Substitutions in a minibinder against the UPF0147 protein ENI52_05330

The target was ENI52_05330, a UPF0147 family protein from Thermoplasmata. The site was a helical surface combining tyrosine rings and aliphatic side chains with charged and small polar residues. The binder was a 66-residue minibinder. All structures and binding effects were computed rather than measured.

Target sequence: MKDEDLKKVFKMLDELSNDISVPRNIRRKAEEAKNILTGKEEPIDVRIASIISMFEELLSDPNIPTHGRTAIYYIISSLDSLTTS

Starting binder sequence: SEAEFDEMFRQLEEAYRQHRRDIDADAIASGKFDPEIVAAQQRGQDKAYRRQKRDIERKRREARAQ

A model of the two together, with the target as the first chain:
């Protein structure tokens, strides 16, 4: 797994966590995801899966603004691509 | 009830179509047409849709078992 790919996802999460145009609960989840991604208590594949699951659950909210929803889709896809099938 | 689950599936499908249109609209509004990024957004949408559909199907099976 490439460090540059992880840095790219981290930057996407950082941008989402600071985007005041999205609801606070989404910004908090993005901040939590950054902490999980930089943690070292579990294997990276487990940490990625946890973050994907967190965002998939968040998407059950029908009121997420379009900009936030498409950013979350991109984050999910980018994280999913880092796990080899 | 079965009617409530049928409505949940209908709403899921309608939302899926709307969110695909939203991805295209966001690309236009940003002025950035990167087909690789759009494809990635669509893959993320499809993954989330599959998760949501499975969750509804599971809840319906659990309700039928009660």
């Amino acid at each position: 797994m490439k460090d540059e790919d992880l840095k790219k996802v981290f930057k996407m999460l950082d941008e989402l966590s600071n985007d005041i145009s999205v609801p606070r609960n989404i910004r908090r989840k993005a901040e939590e995801a950054k902490n999980i991604l930089t943690g070292k208590e579990e294997p990276i594949d487990v940490r990625i899966a946890s973050i994907i699951s967190m965002f998939e659950e968040l998407l059950s909210d029908p009121n997420i603004p379009t900009h936030g929803r498409t950013a979350i889709y991109y984050i999910i896809s980018s994280l999913d691509s880092l796990t080899t099938s | 009830s079965e009617a409530e689950f049928d409505e949940m599936f209908r709403q899921l499908e309608e939302a899926y179509r709307q969110h695909r249109r939203d991805i295209d609209a966001d690309a236009i509004a940003s002025g950035k047409f990167d087909p690789e990024i759009v494809a990635a957004q669509q893959r993320g949408q499809d993954k989330a849709y599959r998760r949501q559909k499975r969750d509804i199907e599971r809840k319906r099976r659990e309700a039928r078992a009660q």

On the binder's first helix, His19 hydrogen-bonded to target Arg69 and Tyr73, Asp22 lay against target Thr66, and Ile23 met target Tyr73. On its second helix, Ile37, Ala40 and Gln41 gathered around target Tyr74, and Gln45 rested on target Tyr73. Further along, binder Lys47 and Arg51 formed salt bridges with target Glu56, and binder Gln52 hydrogen-bonded to the backbone of target Leu59. Each trial made substitutions in the baseline, meaning the best binder up to that point, and was compared with it.

Trial 1 put tyrosine in place of His19, leucine in place of Ala40 and tyrosine in place of Arg51, and predicted binding was far weaker. No reliable binding arrangement emerged. Possible causes included disturbed His19 hydrogen bonds, crowding at target Tyr74, and removal of the charge that had paired with target Glu56 and Glu57.

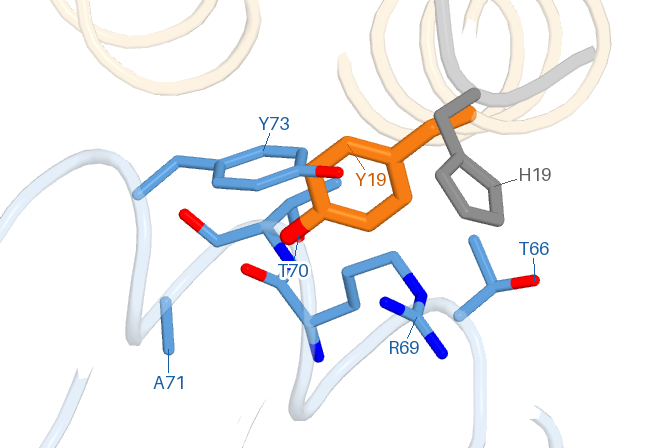
Tyrosine in place of His19, overlaid on the baseline pose near target Arg69 and Tyr73, with the old side chain gray, the new one orange and target residues blue. Throughout, dashed lines are the polar contacts of just the one model drawn; the description keeps to bonds found in a majority of the models.

In trial 2, methionine in place of Gln41 and histidine in place of Lys47 left predicted binding essentially unchanged, and neither was kept. Met41 touched target Thr70 as well as Tyr74. His47 stayed against target Ile76 and Asp80 but exchanged the salt bridge to target Glu56 for a hydrogen bond, and binder Gln52 lost its bond to target Leu59. Added packing may have offset weaker polar interactions.

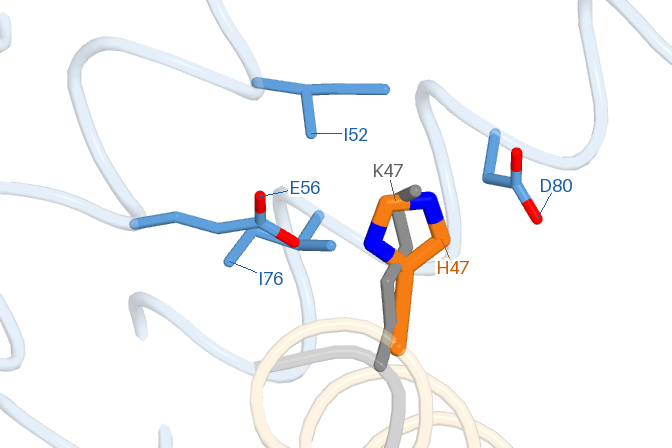
Histidine in place of Lys47, with target Ile52, Glu56, Ile76 and Asp80.

Trial 3 combined tyrosine in place of Asp26, valine in place of Ile37 and glutamate in place of Ala40, for a large predicted loss. The complex could not be modelled with confidence. Binder Asp26 had only grazed the target, whereas Ile37 and Ala40 had rested on target Tyr74, a ring probably ill suited to a charged neighbor.

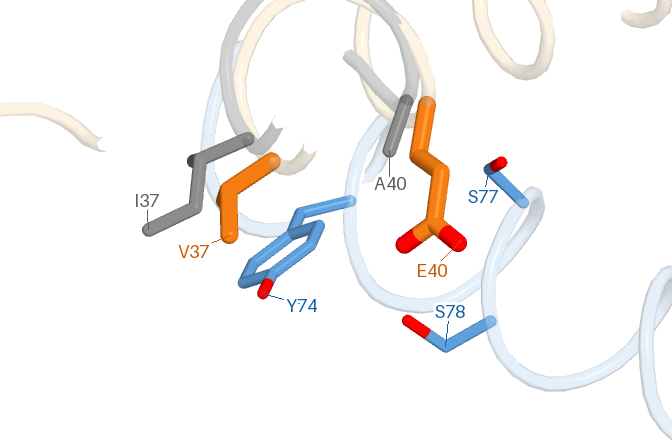
Glutamate in place of Ala40 and valine in place of Ile37, overlaid on the baseline pose near target Tyr74 and Ser77.

With asparagine in place of Gly44 and tyrosine in place of Gln45, predicted binding in trial 4 was much weaker, and the binder's placement was uncertain. Gly44, on the second helix, had faced target Tyr73, Ile76 and Ser77 with little contact. Glycine has no side chain, so it may have allowed a close approach that asparagine obstructed.

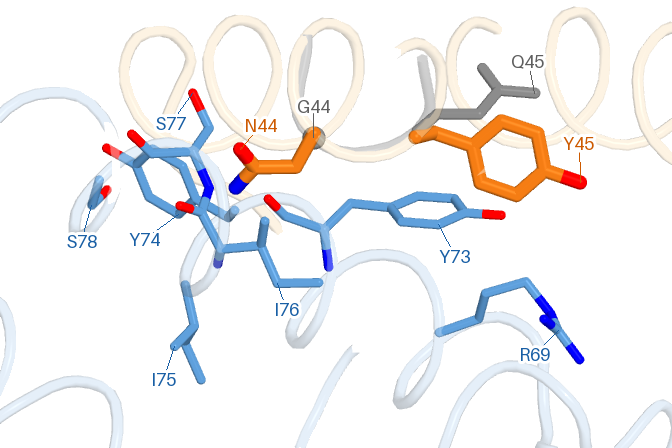
Asparagine in place of Gly44 and tyrosine in place of Gln45, overlaid on the baseline pose near target Tyr73, Ile76 and Ser77.

Trial 5 introduced serine in place of Asp22, valine in place of Gly44 and arginine in place of Lys47. A large predicted loss followed, with no dependable structure. Arginine preserved the charge facing target Glu56, so branched valine in a tight space was a plausible cause, though the substitutions were not separated.

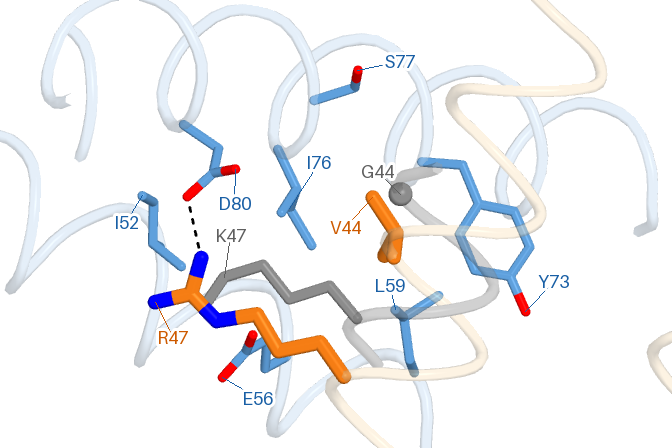
Arginine in place of Lys47 and valine in place of Gly44, with target Glu56, Tyr73, Ile76 and Asp80.

Asparagine in place of Asp22 and serine in place of Ala40 made predicted binding far weaker in trial 6. Asn22 still touched target Thr66. Ser40 retained the contact with target Tyr74 and the backbone hydrogen bond to target Ser77, and added a further bond to that serine. These contacts did not explain the loss.

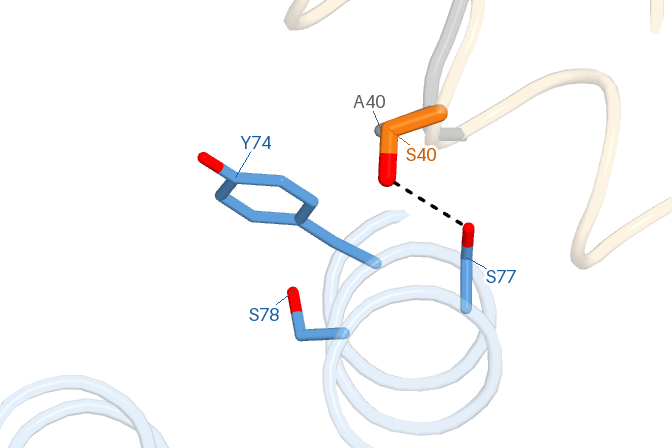
Serine in place of Ala40, with target Tyr74, Ser77 and Ser78.

Trial 7 used valine in place of Ile37 and alanine in place of Gln52, and the predicted loss was large. The new contacts could not be established. Valine offered less surface to target Tyr74, and alanine lacked the amide that had bonded to the backbone of target Leu59, so both ends of the second helix's contact face may have loosened.

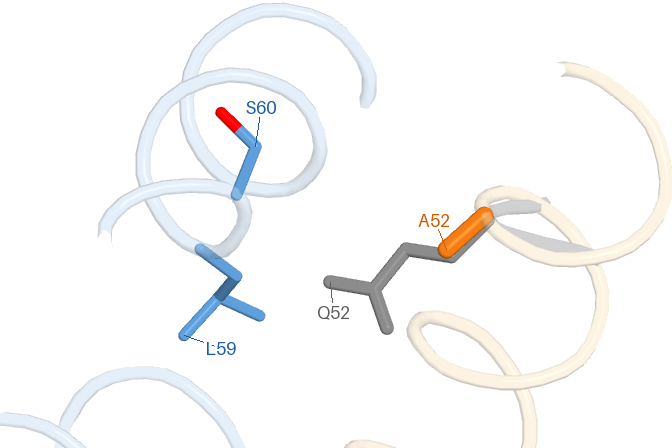
Alanine in place of Gln52, overlaid on the baseline pose near target Leu59 and Ser60.

In trial 8, tyrosine in place of Ile23 and serine in place of Arg51 gave much weaker predicted binding. Tyr23 lay against target Thr70 instead of Tyr73, and Ser51 made a hydrogen bond to target Glu56 where arginine had formed salt bridges. Binder Asp22 left target Thr66, while binder Ile37 and Gln41 left target Tyr74. New hydrogen bonds from binder Gln41 and Gln52 to the target backbone apparently did not compensate.

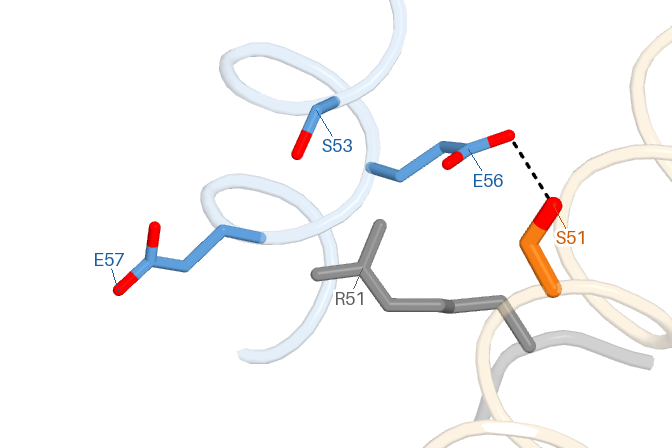
Serine in place of Arg51, with target Ser53, Glu56 and Glu57.

Trial 9 carried asparagine in place of Asp22, histidine in place of Arg43 and phenylalanine in place of Gly44. Predicted binding fell sharply, leaving no well-defined complex. Binder Arg43 had only brushed target Ser77, and a likelier difficulty was fitting an aromatic ring where glycine had faced the target helix.

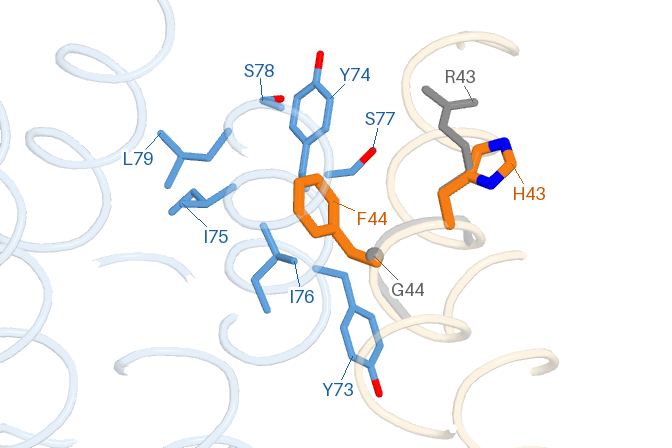
Phenylalanine in place of Gly44 and histidine in place of Arg43, overlaid on the baseline pose near target Tyr73, Ile76 and Ser77.

Alanine in place of Gln45 and isoleucine in place of Arg51 produced a large predicted loss in trial 10. The binding geometry was unresolved. Alanine presumably covered less of target Tyr73, and isoleucine could offer neither charge nor a side-chain hydrogen bond to target Glu56 and Glu57.

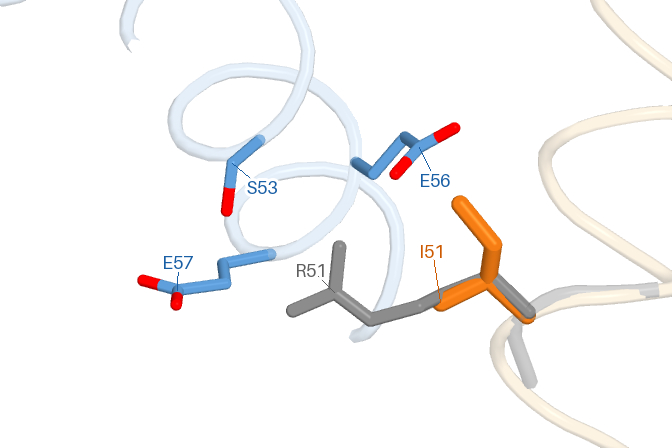
Isoleucine in place of Arg51, overlaid on the baseline pose near target Glu56 and Glu57.

Trial 11 put arginine in place of Gln45, valine in place of Ala48 and lysine in place of Arg51, and predicted binding was stronger. Arg45 stayed on target Tyr73, and Val48 settled against target Leu59 and Tyr73, which alanine had scarcely reached. Lys51 touched target Glu56 without the former salt bridges. Binder Lys47 no longer packed against Glu56 but kept its salt bridge there and gained another with target Asp80. Better hydrophobic filling and the rearranged charge pairs may both have contributed. All three substitutions entered the baseline.

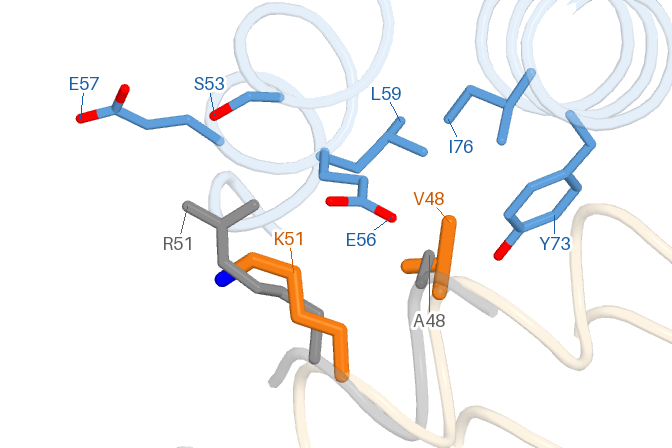
Lysine in place of Arg51 and valine in place of Ala48, with target Glu56, Glu57, Leu59 and Tyr73.

In trial 12, lysine in place of Asp26, glutamine in place of Lys47 and arginine in place of Lys51 brought a large predicted loss. The model gave no trustworthy arrangement. Neutral glutamine could not sustain the salt bridges to target Glu56 and Asp80, which probably mattered more than restoring the original residue at binder position 51.

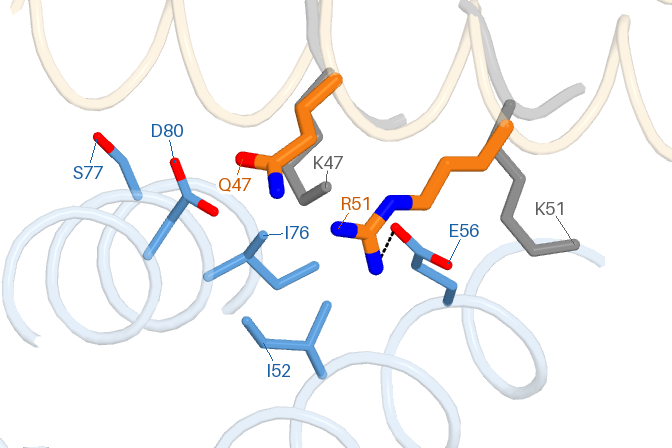
Glutamine in place of Lys47 and arginine in place of Lys51, with target Glu56, Ile76 and Asp80.

Trial 13 paired arginine in place of His19 with asparagine in place of Asp22. Predicted binding was far weaker, and the interface was poorly defined. In the baseline, His19 had hydrogen-bonded to target Arg69 and Tyr73, and Asp22 had formed a salt bridge with that arginine. Adding a positive charge while removing a negative one may have made this patch repulsive.

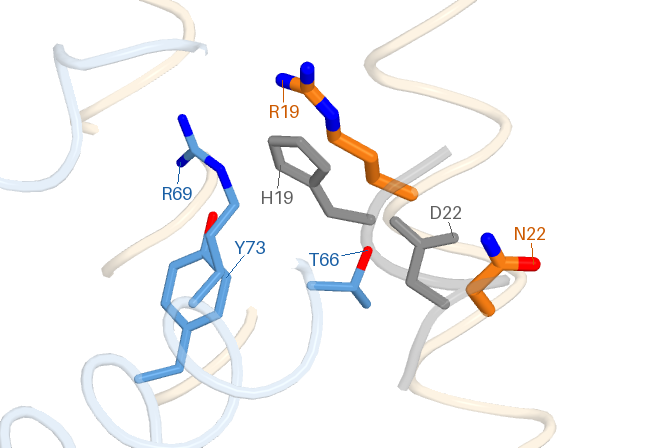
Arginine in place of His19 and asparagine in place of Asp22, with target Thr66, Arg69 and Tyr73.

Asparagine in place of Ile23, aspartate in place of Ile37 and tyrosine in place of Gly44 led to a large predicted loss in trial 14. The binder could not be placed reliably. The isoleucines had supplied nonpolar surface to target Tyr73 and Tyr74, which polar replacements would probably match poorly, and the new tyrosine risked a clash near target Ser77.

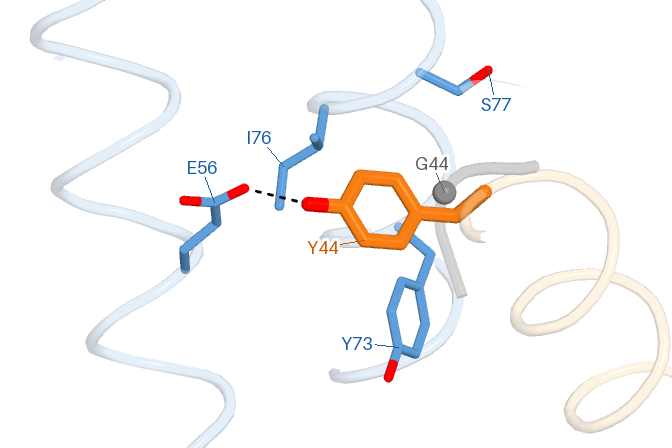
Tyrosine in place of Gly44, with target Glu56, Tyr73, Ile76 and Ser77.

Trial 15 introduced asparagine in place of Ile37 and lysine in place of both Gln41 and Gln52. Predicted binding was much weaker, with no settled geometry. The substitutions may have disrupted packing around target Thr70 and Tyr74, as well as the hydrogen bond to the backbone of target Leu59.

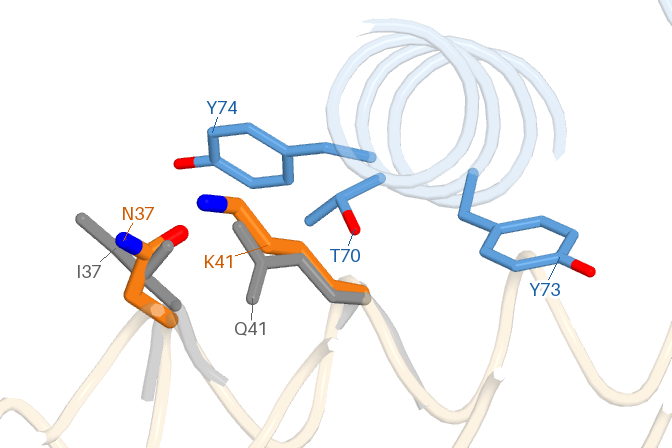
Lysine in place of Gln41 and asparagine in place of Ile37, overlaid on the baseline pose near target Thr70 and Tyr74.

For trial 16, with leucine in place of Ile37, glutamate in place of Gln41 and methionine in place of Arg43, the predicted loss was large. The resulting contacts were uncertain. Leucine changed the shape presented to target Tyr74, and glutamate may have been costly to bury against uncharged target Thr70 and Tyr74.

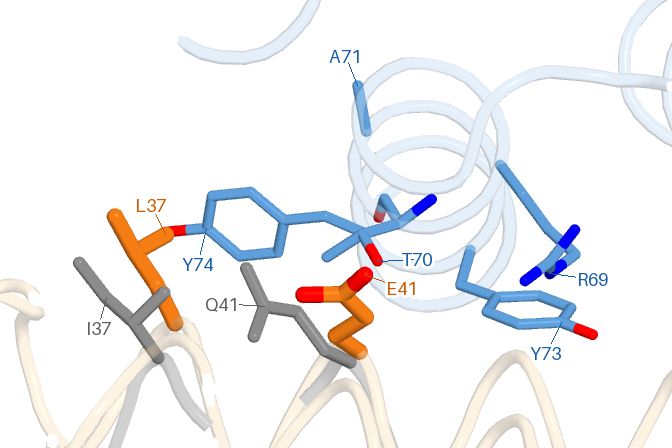
Glutamate in place of Gln41 and leucine in place of Ile37, overlaid on the baseline pose near target Thr70 and Tyr74.

Trial 17 combined leucine in place of Asp26 with asparagine in place of Lys32, for a predicted gain. On the first helix, aspartate had only skimmed target Thr70, whereas Leu26 nestled against target Thr66, His67 and Thr70. The threonine methyl groups and histidine ring plausibly suited a nonpolar partner. Binder position 32, in the loop, had no persistent target contact before or after, which made leucine the likelier contributor, although it was not tested alone. Both substitutions were carried forward.

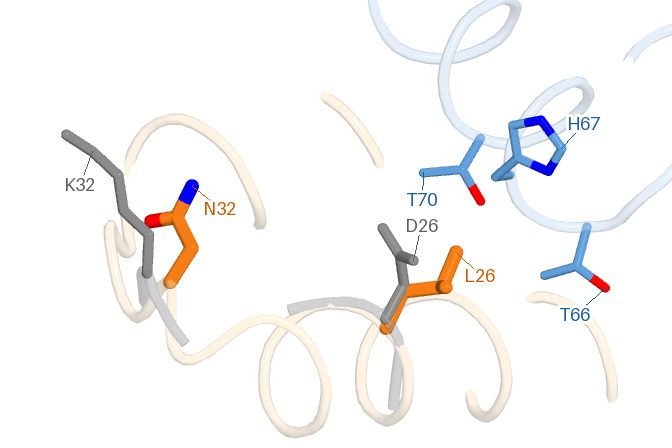
Leucine in place of Asp26 and asparagine in place of Lys32, with target Thr66, His67 and Thr70.

In trial 18, alanine in place of Gly44 and phenylalanine in place of Val48 made predicted binding far weaker. No convincing complex was obtained. Phenylalanine may have overfilled the space valine occupied against target Leu59 and Tyr73, or even a methyl group at binder position 44 may have been too large.

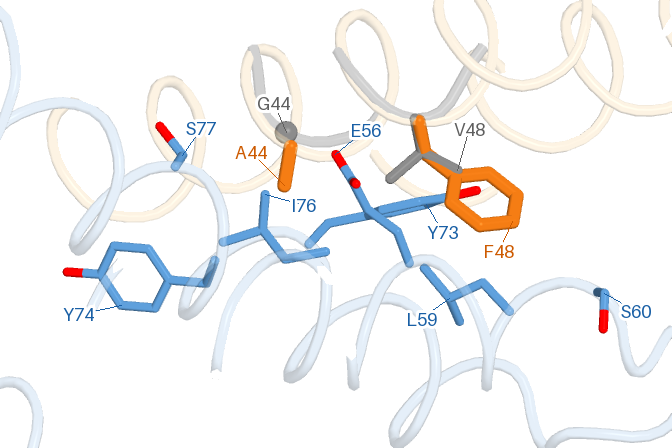
Phenylalanine in place of Val48 and alanine in place of Gly44, with target Leu59, Tyr73 and Ser77.

The best design overall came from trial 17 and differed from the start by Leu26, Asn32, Arg45, Val48 and Lys51. Its predicted binding was far stronger than that of the starting binder, and its interface was modelled with confidence.

Final binder sequence: SEAEFDEMFRQLEEAYRQHRRDIDALAIASGNFDPEIVAAQQRGRDKVYRKQKRDIERKRREARAQ

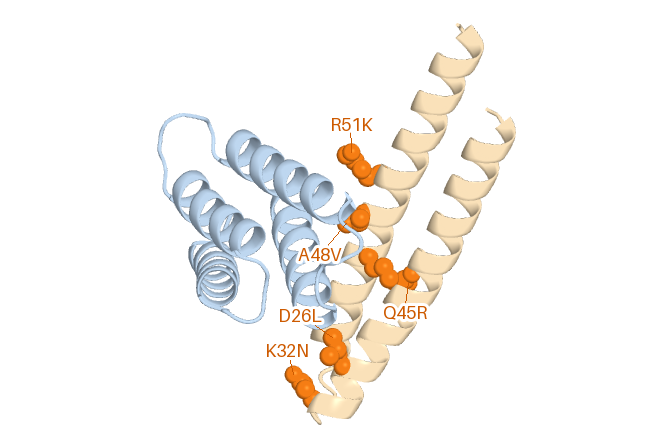
The final complex, with the target pale blue, the binder pale orange and side chains that differ from the start as orange spheres.

The predictions favored a binder that covered the target's tyrosines and their neighbors with medium-sized aliphatic side chains: Ile23 on target Thr70 and Tyr73, Leu26 on target Thr66, His67 and Thr70, Ile37 on target Tyr74, and Val48 on target Leu59 and Tyr73. Binder Gln41 and Arg45 added packing against the tyrosines, while Ala40 and Gly44 kept the face near target Ser77 small. Around this center, the favored polar residues were His19 and Asp22 near target Arg69, Lys47 between target Glu56 and Asp80, Lys51 beside target Glu56, and Gln52 at the backbone of target Leu59.

The predictions disfavored variants that enlarged binder Ala40 or Gly44, replaced His19, Asp22, Ile23, Ile37 or Gln52, placed a charge at position 41 or an aromatic ring at position 48, or removed the positive charge at position 51. Because every trial combined substitutions, these preferences were inferred from groups of changes. Extra hydrogen bonds did not ensure a predicted gain, and the designs that advanced added moderate nonpolar bulk where contact had been slight while leaving Gly44 intact.